# Mutational analysis of a minibinder against an NmrA-like protein

A methionine at the end of a helix is the most distinctive residue of the site examined here, on a bacterial NmrA-like domain-containing protein. Its flexible, nonpolar side chain lay between the third and fourth helices of an 81-residue minibinder.

Target sequence: MPGKILVTGATGNVGSSLIPNLIAMGATVRALVRDESKAQGLRDQGVEVVSGDLDKPETLEAAFSGVDKVFLITAPNPNQVTQARNAIAAAKRAGSPHIVRLSAGAVKDMPGALPRVSAQHAEIDVELKASGLPYTILRPHNFMQNTFMAAQTVASDGAVYLPMKEGKLGMIDLRDIVDVAAKVLTEAGHEGKTYGLTGPASISYHDIAAGLSKALGKEVKYVDVPPEAAREAMVGMGLPEWIVGALNEYNKAFSEGSGDFTTNDFEEITGHPARSYETFARDFAQAFSPAGAPAP

Starting binder sequence: MKKFINFKFKEGLTPEEKKKELLENMREALEELEEGTISKETLENIIEMAENADPSEVDKYYKYYRFFLYFKKFLKIFFDN

Computed backbone of the complex, before any changes:
Amino acid sequence: MPGKILVTGATGNVGSSLIPNLIAMGATVRALVRDESKAQGLRDQGVEVVSGDLDKPETLEAAFSGVDKVFLITAPNPNQVTQARNAIAAAKRAGSPHIVRLSAGAVKDMPGALPRVSAQHAEIDVELKASGLPYTILRPHNFMQNTFMAAQTVASDGAVYLPMKEGKLGMIDLRDIVDVAAKVLTEAGHEGKTYGLTGPASISYHDIAAGLSKALGKEVKYVDVPPEAAREAMVGMGLPEWIVGALNEYNKAFSEGSGDFTTNDFEEITGHPARSYETFARDFAQAFSPAGAPAP
Amino acid sequence: MKKFINFKFKEGLTPEEKKKELLENMREALEELEEGTISKETLENIIEMAENADPSEVDKYYKYYRFFLYFKKFLKIFFDN
């Protein structure tokens, strides 16, 4: 029996996709939410909803009480390390459940400073490993779903505009991350492990554009743009400065080849290959079409 | 409920009238976004820039707003949990 599992970030894409799988596998699921008034969809699935805020450690006791495992998701933001630190402390006070953390592994060892989001995840992982809690760390590469950032320009221009040069990425489908997370949360043998999760191939944005072309039945090009033009577009679109900086740092790292790797961990855990970008593009072709706002 | 992606200016508007319509549409969309999300903060920033801009720039901010409406799926995946 998988027991009781607390999920943080339960209304985000990974959390909301994971929860039905955990329920189908016989887990009792509790969700940490900031605003209970928006949680009825979770309750309709039989999920226990508890309010709390990772920025406010005094609000976390009820959420962490009586759980066997915690799936710890923290969104990238300037306070992310503090939020994770608060969650680790709450888990220790609650009797040390097994922490399965959604980390990040989109860059391999690189000289100089890591992108700020990777640096934050690295700091959290050091603290979790030193905490005395039983842990598993999942380090996914860049999500294939991040290519939705180009959906408007693919629909309007048939083009992906990014400053990636010829950089390759071992991108992973979010659905594969969810499948591994469900397996790790419901099976024994994963304590003390750090898993790097990638797709089956390291691909360039030329390969991504080719995959989209095939899926859509129209020409889609990758157009390499100057990094400053990409930054100006992000600022002009109103993105907060921290977000602009975070994305700019990843763009630079990827353009220099820091994402050009794959691992075998997904296949070793699951027994089958991860989804290709071609499969992703076919499955989500509608999201890149002129009428294709994603369904809610 | 109005589809914000399908918003188009009425015919024959002056730049000042277009700016007013754009701001009204964006403020309505803002009320549907969850408090504390990057999507909401981003739209707040577009609104602030559009409010302070000369009305002759309205078509630029309309394009930024349309782009934001598509881009927020990515923001939700990567930054909004």
């Amino acid at each position: 029996m998988p027991g009781k599992i607390l999920v943080t970030g339960a209304t985000g894409n990974v959390g909301s996709s994971l929860i039905p799988n955990l329920i189908a596998m016989g887990a009792t699921v509790r969700a940490l939410v900031r605003d209970e008034s928006k949680a009825q969809g979770l309750r309709d699935q039989g999920v226990e909803v508890v309010s709390g805020d990772l920025d406010k450690p005094e609000t976390l006791e009820a959420a962490f009480s009586g759980v066997d495992k915690v799936f710890l998701i923290t969104a990238p933001n300037p306070n992310q390390v503090t939020q994770a630190r608060n969650a680790i402390a709450a888990a220790k006070r609650a009797g040390s459940p097994h922490i399965v953390r959604l980390s990040a592994g989109a860059v391999k060892d690189m000289p100089g400073a890591l992108p700020r989001v990777s640096a934050q995840h690295a700091e959290i992982d050091v603290e979790l490993k030193a905490s005395g809690l039983p842990y598993t760390i999942l380090r996914p590469h860049n999500f294939m779903q991040n290519t939705f950032m180009a959906a408007q320009t693919v629909a309007s221009d048939g083009a992906v505009y990014l400053p990636m040069k010829e950089g390759k990425l071992g991108m992973i489908d979010l659905r594969d991350i969810v499948d591994v997370a469900a397996k790790v949360l419901t099976e024994a043998g994963h304590e003390g492990k750090t898993y790097g999760l990638t797709g089956p191939a390291s691909i360039s944005y030329h390969d991504i554009a080719a995959g989209l072309s095939k899926a859509l039945g129209k020409e889609v090009k990758y157009v390499d743009v100057p990094p400053e033009a990409a930054r100006e577009a992000m600022v002009g679109m109103g993105l907060p400065e921290w977000i602009v900086g975070a994305l700019n740092e990843y763009n630079k790292a990827f353009s220099e080849g820091s994402g050009d790797f794959t691992t075998n961990d997904f296949e070793e855990i699951t027994g089958h290959p991860a989804r290709s970008y071609e499969t992703f593009a076919r499955d989500f072709a509608q999201a890149f079409s002129p009428a294709g706002a994603p369904a809610p | 409920m109005k589809k914000f992606i399908n918003f188009k200016f009425k015919e024959g508007l002056t730049p000042e009238e277009k700016k007013k319509e754009l701001l009204e549409n964006m403020r309505e969309a803002l009320e549907e976004l969850e408090e504390g999300t990057i999507s909401k903060e981003t739209l707040e920033n577009i609104i602030e820039m559009a409010e302070n801009a000369d009305p002759s720039e309205v078509d630029k901010y309309y394009k930024y707003y349309r782009f934001f409406l598509y881009f927020k799926k990515f923001l939700k995946i990567f930054f909004d949990n």

The binder's helix 3 rested on the target from this methionine, M237, to I243. Helix 4 ran from M237 across M149 and L247 toward N13 and P76. All structures and effects on binding described here are a model's predictions, plausible perhaps, but not measured.

Each variant was compared with its parent, the best design at that point, and its mutations were discarded unless it ranked higher. Every mutation was in the binder, and the residues named as contact partners belong to the target.

## M49F, F71A, I77V and F78Y

M49, in helix 3, only grazed V235, G236 and G238. In helix 4, F71 lay against M149, M237 and L239, I77 against N13, F143, Q145 and F148, and F78 against L247 and Y250. Mutating all four gave a poorer predicted binder.

F49 remained peripheral, V77 exchanged Q145 and F148 for L174, and Y78 hydrogen-bonded to N146. A71 had no lasting contact. The lost nonpolar packing probably outweighed the new polar contacts, although no single mutation could be blamed.

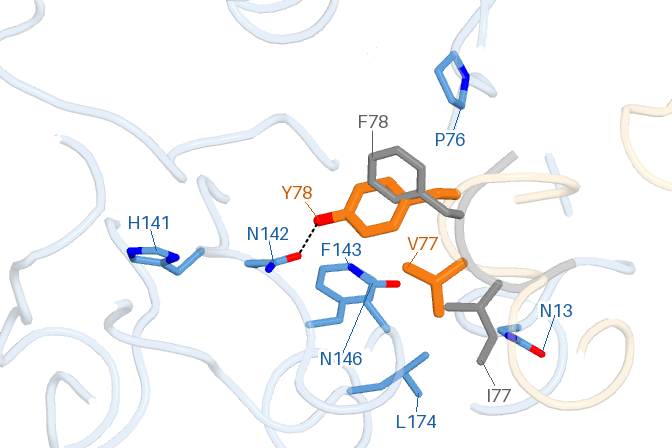
I77V and F78Y near N13, F143, N146 and L174, with old side chains in gray, new ones in orange and target residues in blue. Throughout, dashed lines are the polar contacts of just the one model drawn; only those that persist from model to model count as bonds in the text.

## R66E and L75I

Within helix 4, R66 had brushed Q152 and L75 had rested on L239. The calculation disfavored their replacement.

E66 made no persistent contact, I75 scarcely reached L239, and the binder shifted, with its F71 also leaving L239. Isoleucine branches close to the backbone and may have lacked the reach of leucine, though the charge reversal could also have contributed.

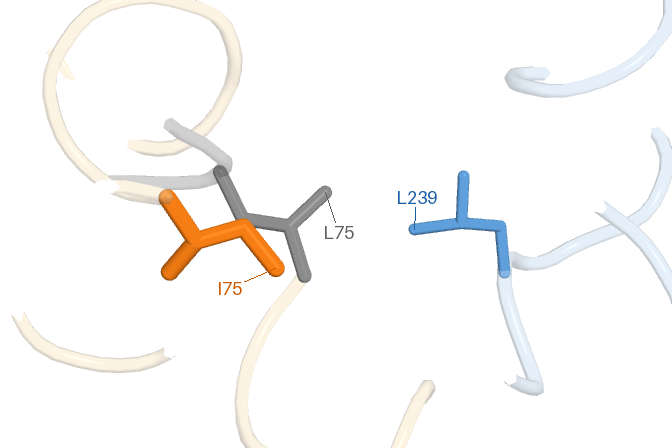
L75I beside target residue L239.

## T42S and R66K

These conservative mutations altered T42, which sat in helix 3 against G238 and L239, and R66, at the margin of Q152. The variant ranked higher and became the parent.

S42 kept both partners, while K66 had no regular contact with the target. A smaller side chain may fit more easily against this target loop, but the contacts offered no clear explanation.

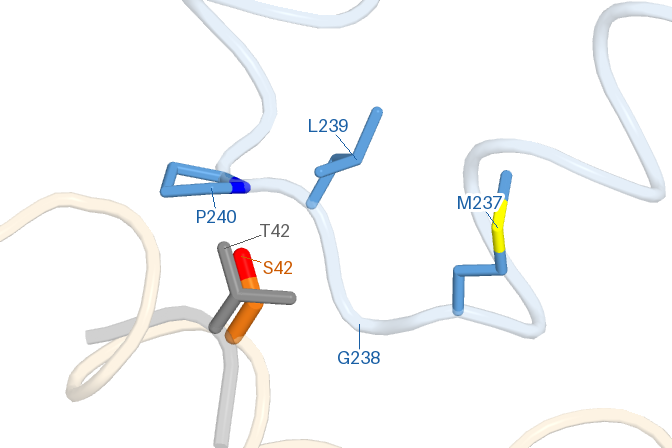
T42S alongside the target segment from M237 to P240.

## I46Q and M49K

Two nonpolar residues of helix 3 were made polar: I46, which leaned on M237, and M49, which skimmed the turn around G236. The pair was predicted to be harmless but brought no advantage, so the parent was retained.

Q46 stayed against M237 and hydrogen-bonded to its backbone, and K49 bonded to the backbone of V235. Such bonds may only repay the cost of displacing water from exposed polar groups.

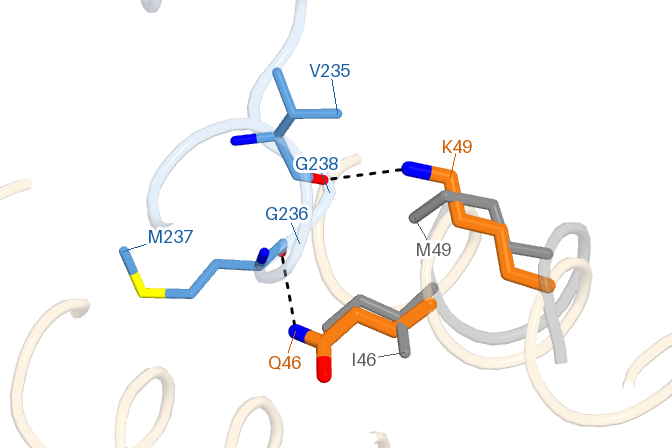
I46Q and M49K with target residues V235 to G238.

## F67M and D80E

F67, in helix 4, contacted Q152 and M237, whereas D80, in the terminal loop, lightly touched G12, N13 and A75. With both mutated, the modelled interaction got stronger, and the pair was carried forward.

M67 lay on M237, and E80 just reached A75. Elsewhere in the binder, F68 gained contact with M237, F71 with L247 and F79 with A246, while F78 left L247. The flexible methionine may have let nearby rings settle, although its effect was not separated from that of D80E.

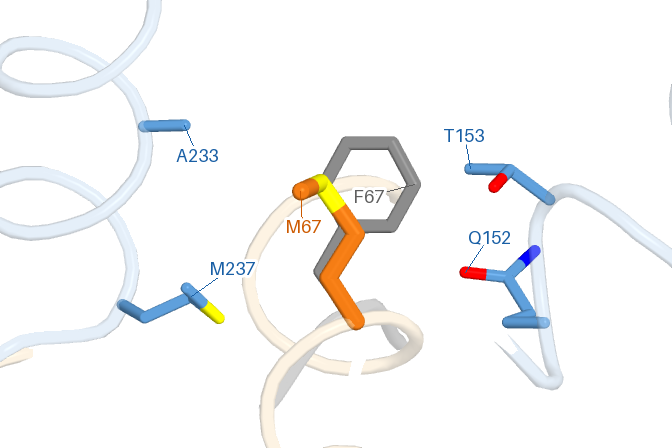
F67M among target residues Q152, T153, A233 and M237.

## Y70Q and F71V

This variant removed adjacent rings from helix 4. Y70 had covered A151 and Q152, and F71 had reached M149, M237, L239 and L247. It ranked lower than the parent.

Q70 retained only Q152, and V71 only the methionines. Valine was probably too short to fill the nonpolar patch, in keeping with the earlier alanine variant, but losing the tyrosine may have mattered too.

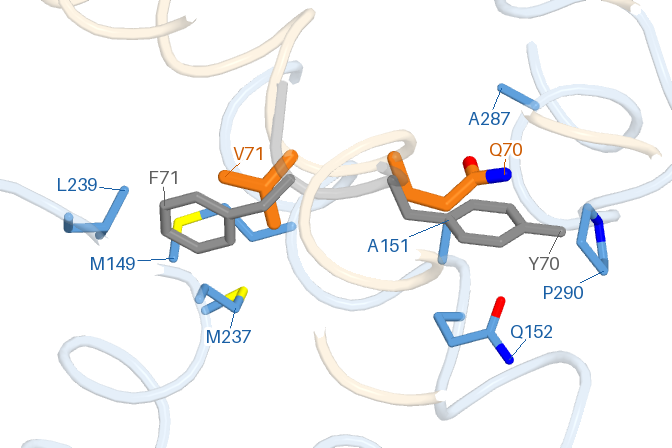
Y70Q and F71V facing target residues M149, A151, Q152, M237 and L239.

## F4H, I38V, I46A and E48K

Neither F4, in helix 1, nor E48, in helix 3, had a steady partner. Also in helix 3, I38 met P240 and I243, and I46 met M237. The combination was a better predicted binder and replaced the parent.

V38 preserved its contacts, A46 only skirted G236 to G238, and H4 and K48 stayed off the interface. The binder's I5 now reached A291, its Y64 reached A233 and its N81 reached G9. A less bulky helix 3 may have improved the overall seating, but the credit belongs to the set.

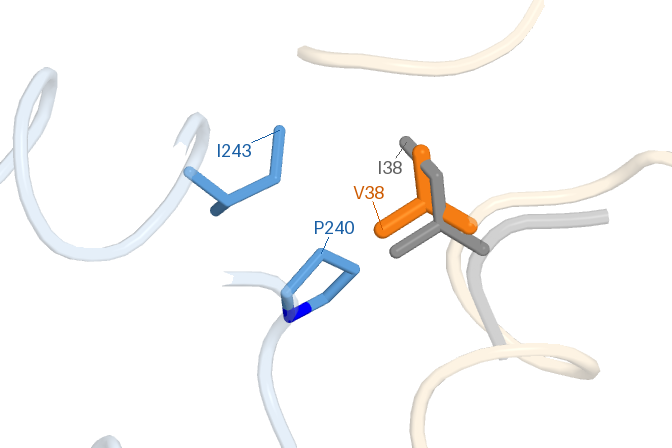
I38V next to target residues P240 and I243.

## K76E and F78V

Near the end of helix 4, K76 had glancing contact with N13, and F78 now rested on P76. Mutating them left the ranking essentially unchanged, and neither mutation was kept.

The backbone of E76 hydrogen-bonded to N13, while V78 made only faint contact with A75, P76 and N146. The ring at position 78 thus appeared dispensable, unless the new bond masked its loss.

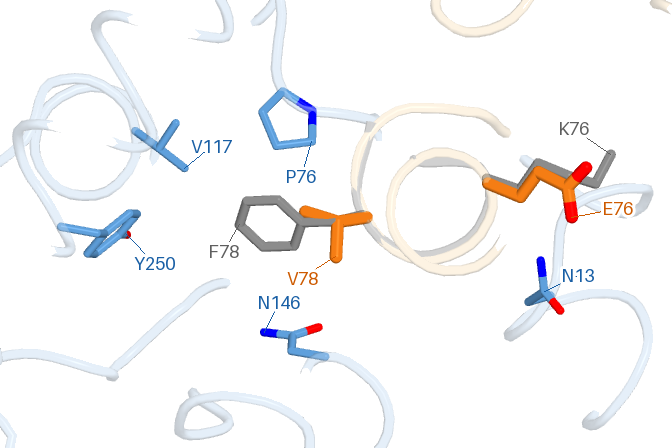
F78V and K76E with target residues N13, P76, N146 and Y250.

## S42K, A46L, Y64A and F71I

In helix 3, S42 adjoined L239 and A46 lay near M237. In helix 4, Y64 contacted A233 and G236, and F71 occupied the methionine and leucine patch. The calculation strongly disfavored this variant.

No reliable binding pose emerged, so new contacts could not be assigned. Enlarging small residues that face the target while removing two rings plausibly spoiled the fit of both helices.

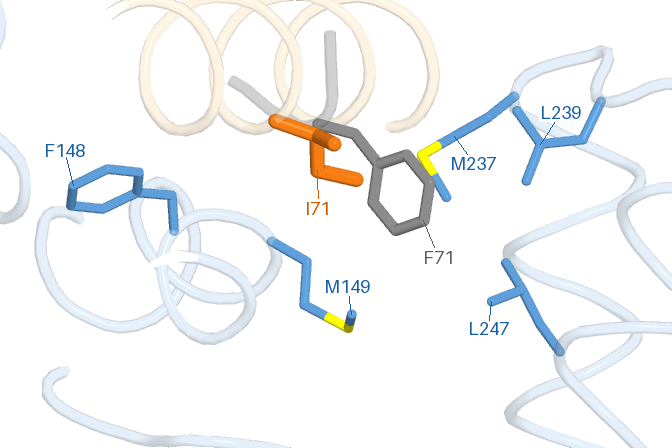
F71I, with the variant superimposed on the parent's pose, among target residues M149, M237, L239 and L247.

## F74L and E80D

F74, in helix 4, bridged N146, M149 and L247. E80, here returned to aspartate, hardly touched A75. The modelled interaction became weaker.

L74 held N146 and M149 but fell short of L247, and D80 remained marginal. The shorter reach of leucine is a likely cause, though the variant also undid half of an earlier favorable pair.

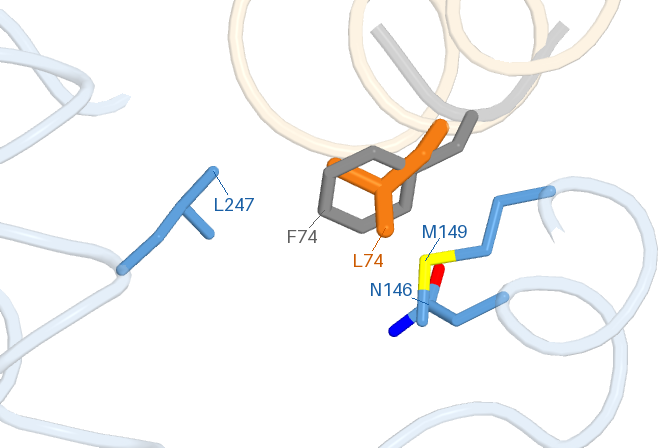
F74L with target residues N146, M149 and L247.

## K76I and F79L

K76 bordered N13, while F79, at the tip of helix 4, nestled against P76, I243 and L247. The resulting design was a much poorer predicted binder.

I76 stayed at the edge of N13, but L79 lost I243 and L247 and merely brushed A75 and P76. The binder also moved on the target, suggesting that the phenylalanine had anchored this end of the helix.

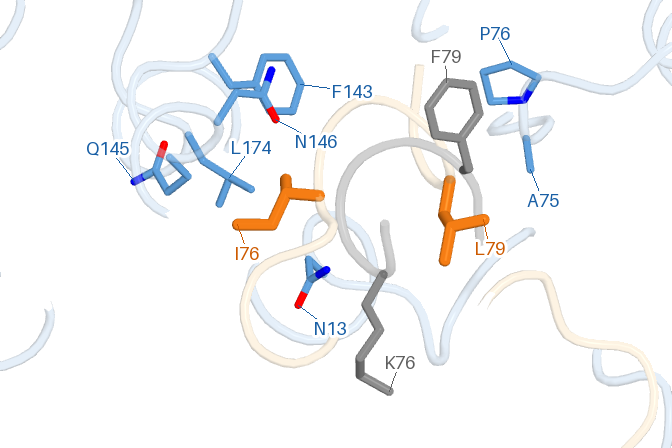
F79L and K76I near target residues N13, A75 and P76.

## S42F, I77A, F78Y and F79Y

Before mutation, S42 touched L239, I77 lay among N13, F143, Q145 and F148, and F78 and F79 shared P76, with F79 extending to I243 and L247. The variant ranked far lower.

F42 spread over M237 to P240, and A77 kept only N13. Y78 met F143 and hydrogen-bonded to N146, while Y79 exchanged L247 for W242. Crowding at position 42, lost packing at 77 and hydroxyls in nonpolar surroundings could each have contributed.

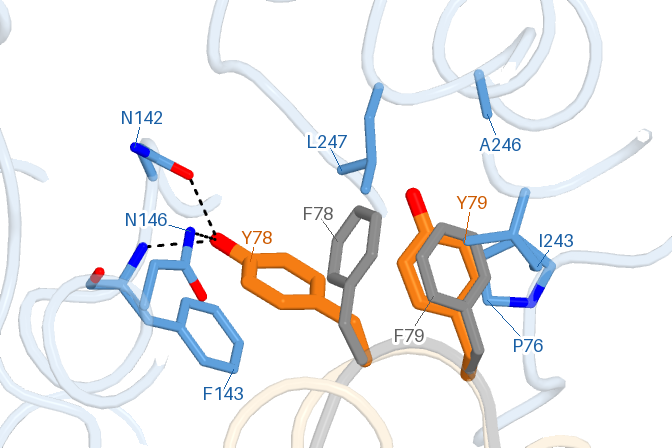
F79Y and F78Y with target residues P76, F143, N146, I243 and L247.

## I5R and F79R

Arginine replaced both I5, which contacted A291 from helix 1, and F79, the partner of P76, I243 and L247. This was predicted to be harmful.

R5 lost its hold on the target. R79 hydrogen-bonded to the backbone of P76 and lay along N77 and I243, without reaching L247. A charged chain was presumably an incomplete substitute for a ring on this nonpolar surface.

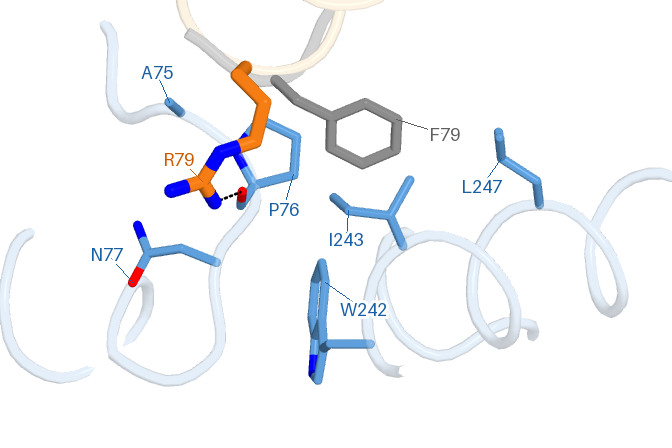
F79R among target residues P76, N77, I243 and L247.

## E34Q and S42L

E34, in a binder loop, formed a salt bridge with K38 while lying close to the like-charged D35. S42 sat against L239. The modelled interaction got much weaker.

Q34 had no consistent partner, whereas L42 contacted M237, G238 and L239, and the binder's F71 lost L247. Bulk at position 42 may have wedged the binder away from the target, but the missing salt bridge is also a credible cause.

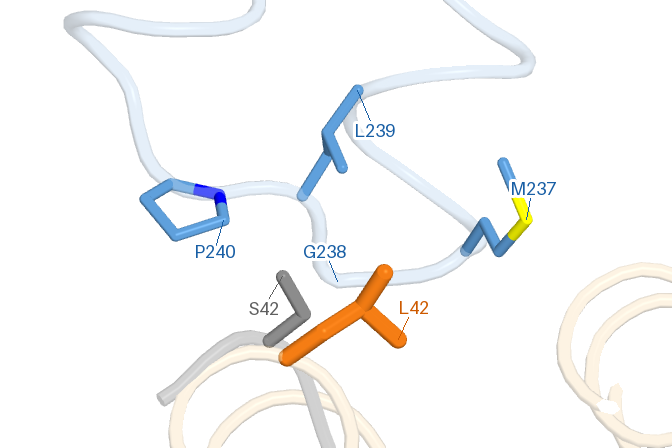
S42L beside target residues M237 to P240.

## Y70F, F71W, K73Q and F79N

Along helix 4, Y70 had met A151 and Q152, F71 the patch around M149, K73 the ring of F148, and F79 the surface of P76, I243 and L247. The set was disfavored by the calculation.

F70 kept its partners, and W71 added M234 and a hydrogen bond to the M149 backbone. Q73 bonded to N13, but N79 only grazed A75. The pose changed, and the binder's I77 left N13 and F143. Losses at the helix tip may have dominated, so tryptophan itself could not be judged.

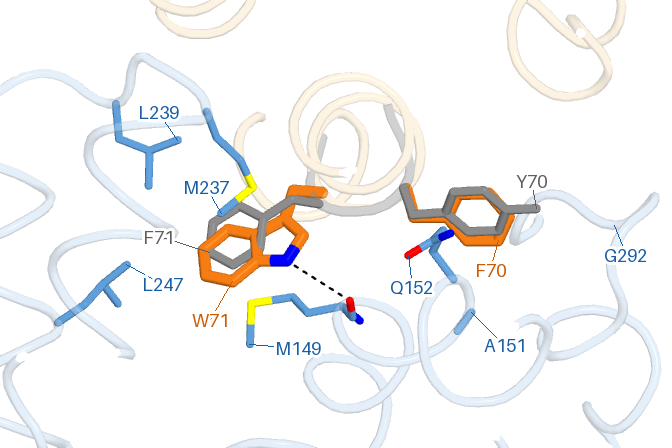
F71W and Y70F with target residues M149, A151, Q152, M237 and L247.

## E41H and F79Y

E41 rested on P240 from helix 3, and F79 spanned P76, I243 and L247. Together, their mutations were predicted to be very harmful.

H41 still contacted P240, and Y79 kept P76 and I243 but again lost L247. The added hydroxyl probably kept the ring from seating fully, although removing the charge at position 41 may also have counted.

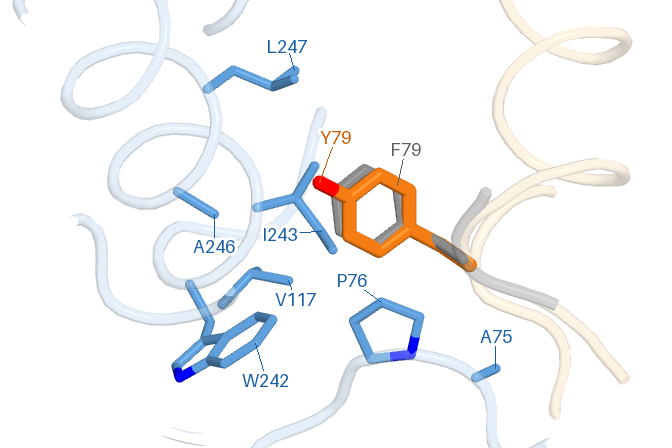
F79Y near target residues P76, W242, I243 and L247.

## The design carrying F4H, I38V, T42S, I46A, E48K, R66K, F67M and D80E

The best design overall combined these eight mutations. It ranked far higher than the starting binder, and its interface was predicted with confidence.

Final binder sequence: MKKHINFKFKEGLTPEEKKKELLENMREALEELEEGTVSKESLENAIKMAENADPSEVDKYYKYYKMFLYFKKFLKIFFEN

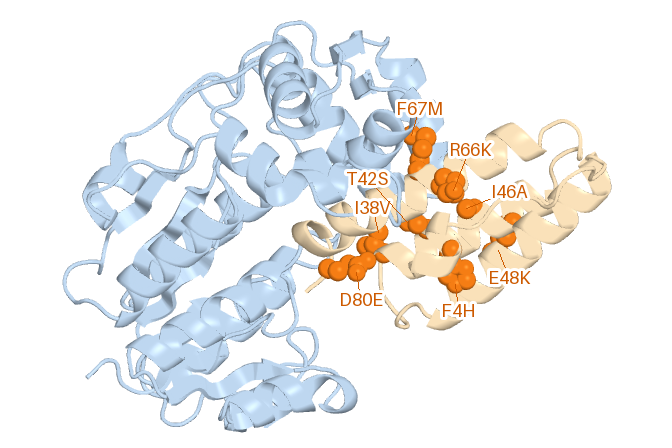
The final complex, with the target in pale blue, the binder in pale orange and side chains that differ from the start as orange spheres.

The predictions favored a nonpolar face on helix 4 as the core of the interface. Binder F71 covered M149, M237, L239 and L247, F74 spanned N146, M149 and L247, and F79 linked P76 to I243 and L247. They were supported by L75 on L239 and I77 beside F143 and F148. Every variant that altered one of these five binder positions ranked lower, although always with other mutations present.

Around this core, the calculation favored small residues on helix 3 (V38, S42 and A46), methionine at position 67 against the target's M237, and glutamate at 34 opposite the target's K38. Positions 46, 49, 76 and 78 tolerated some variation. The predictions argued against bulky residues at 42, shorter side chains at 71, 74 and 77, and every replacement tried for F79, even tyrosine. They also gave no support to trading the core's nonpolar packing for additional hydrogen bonds.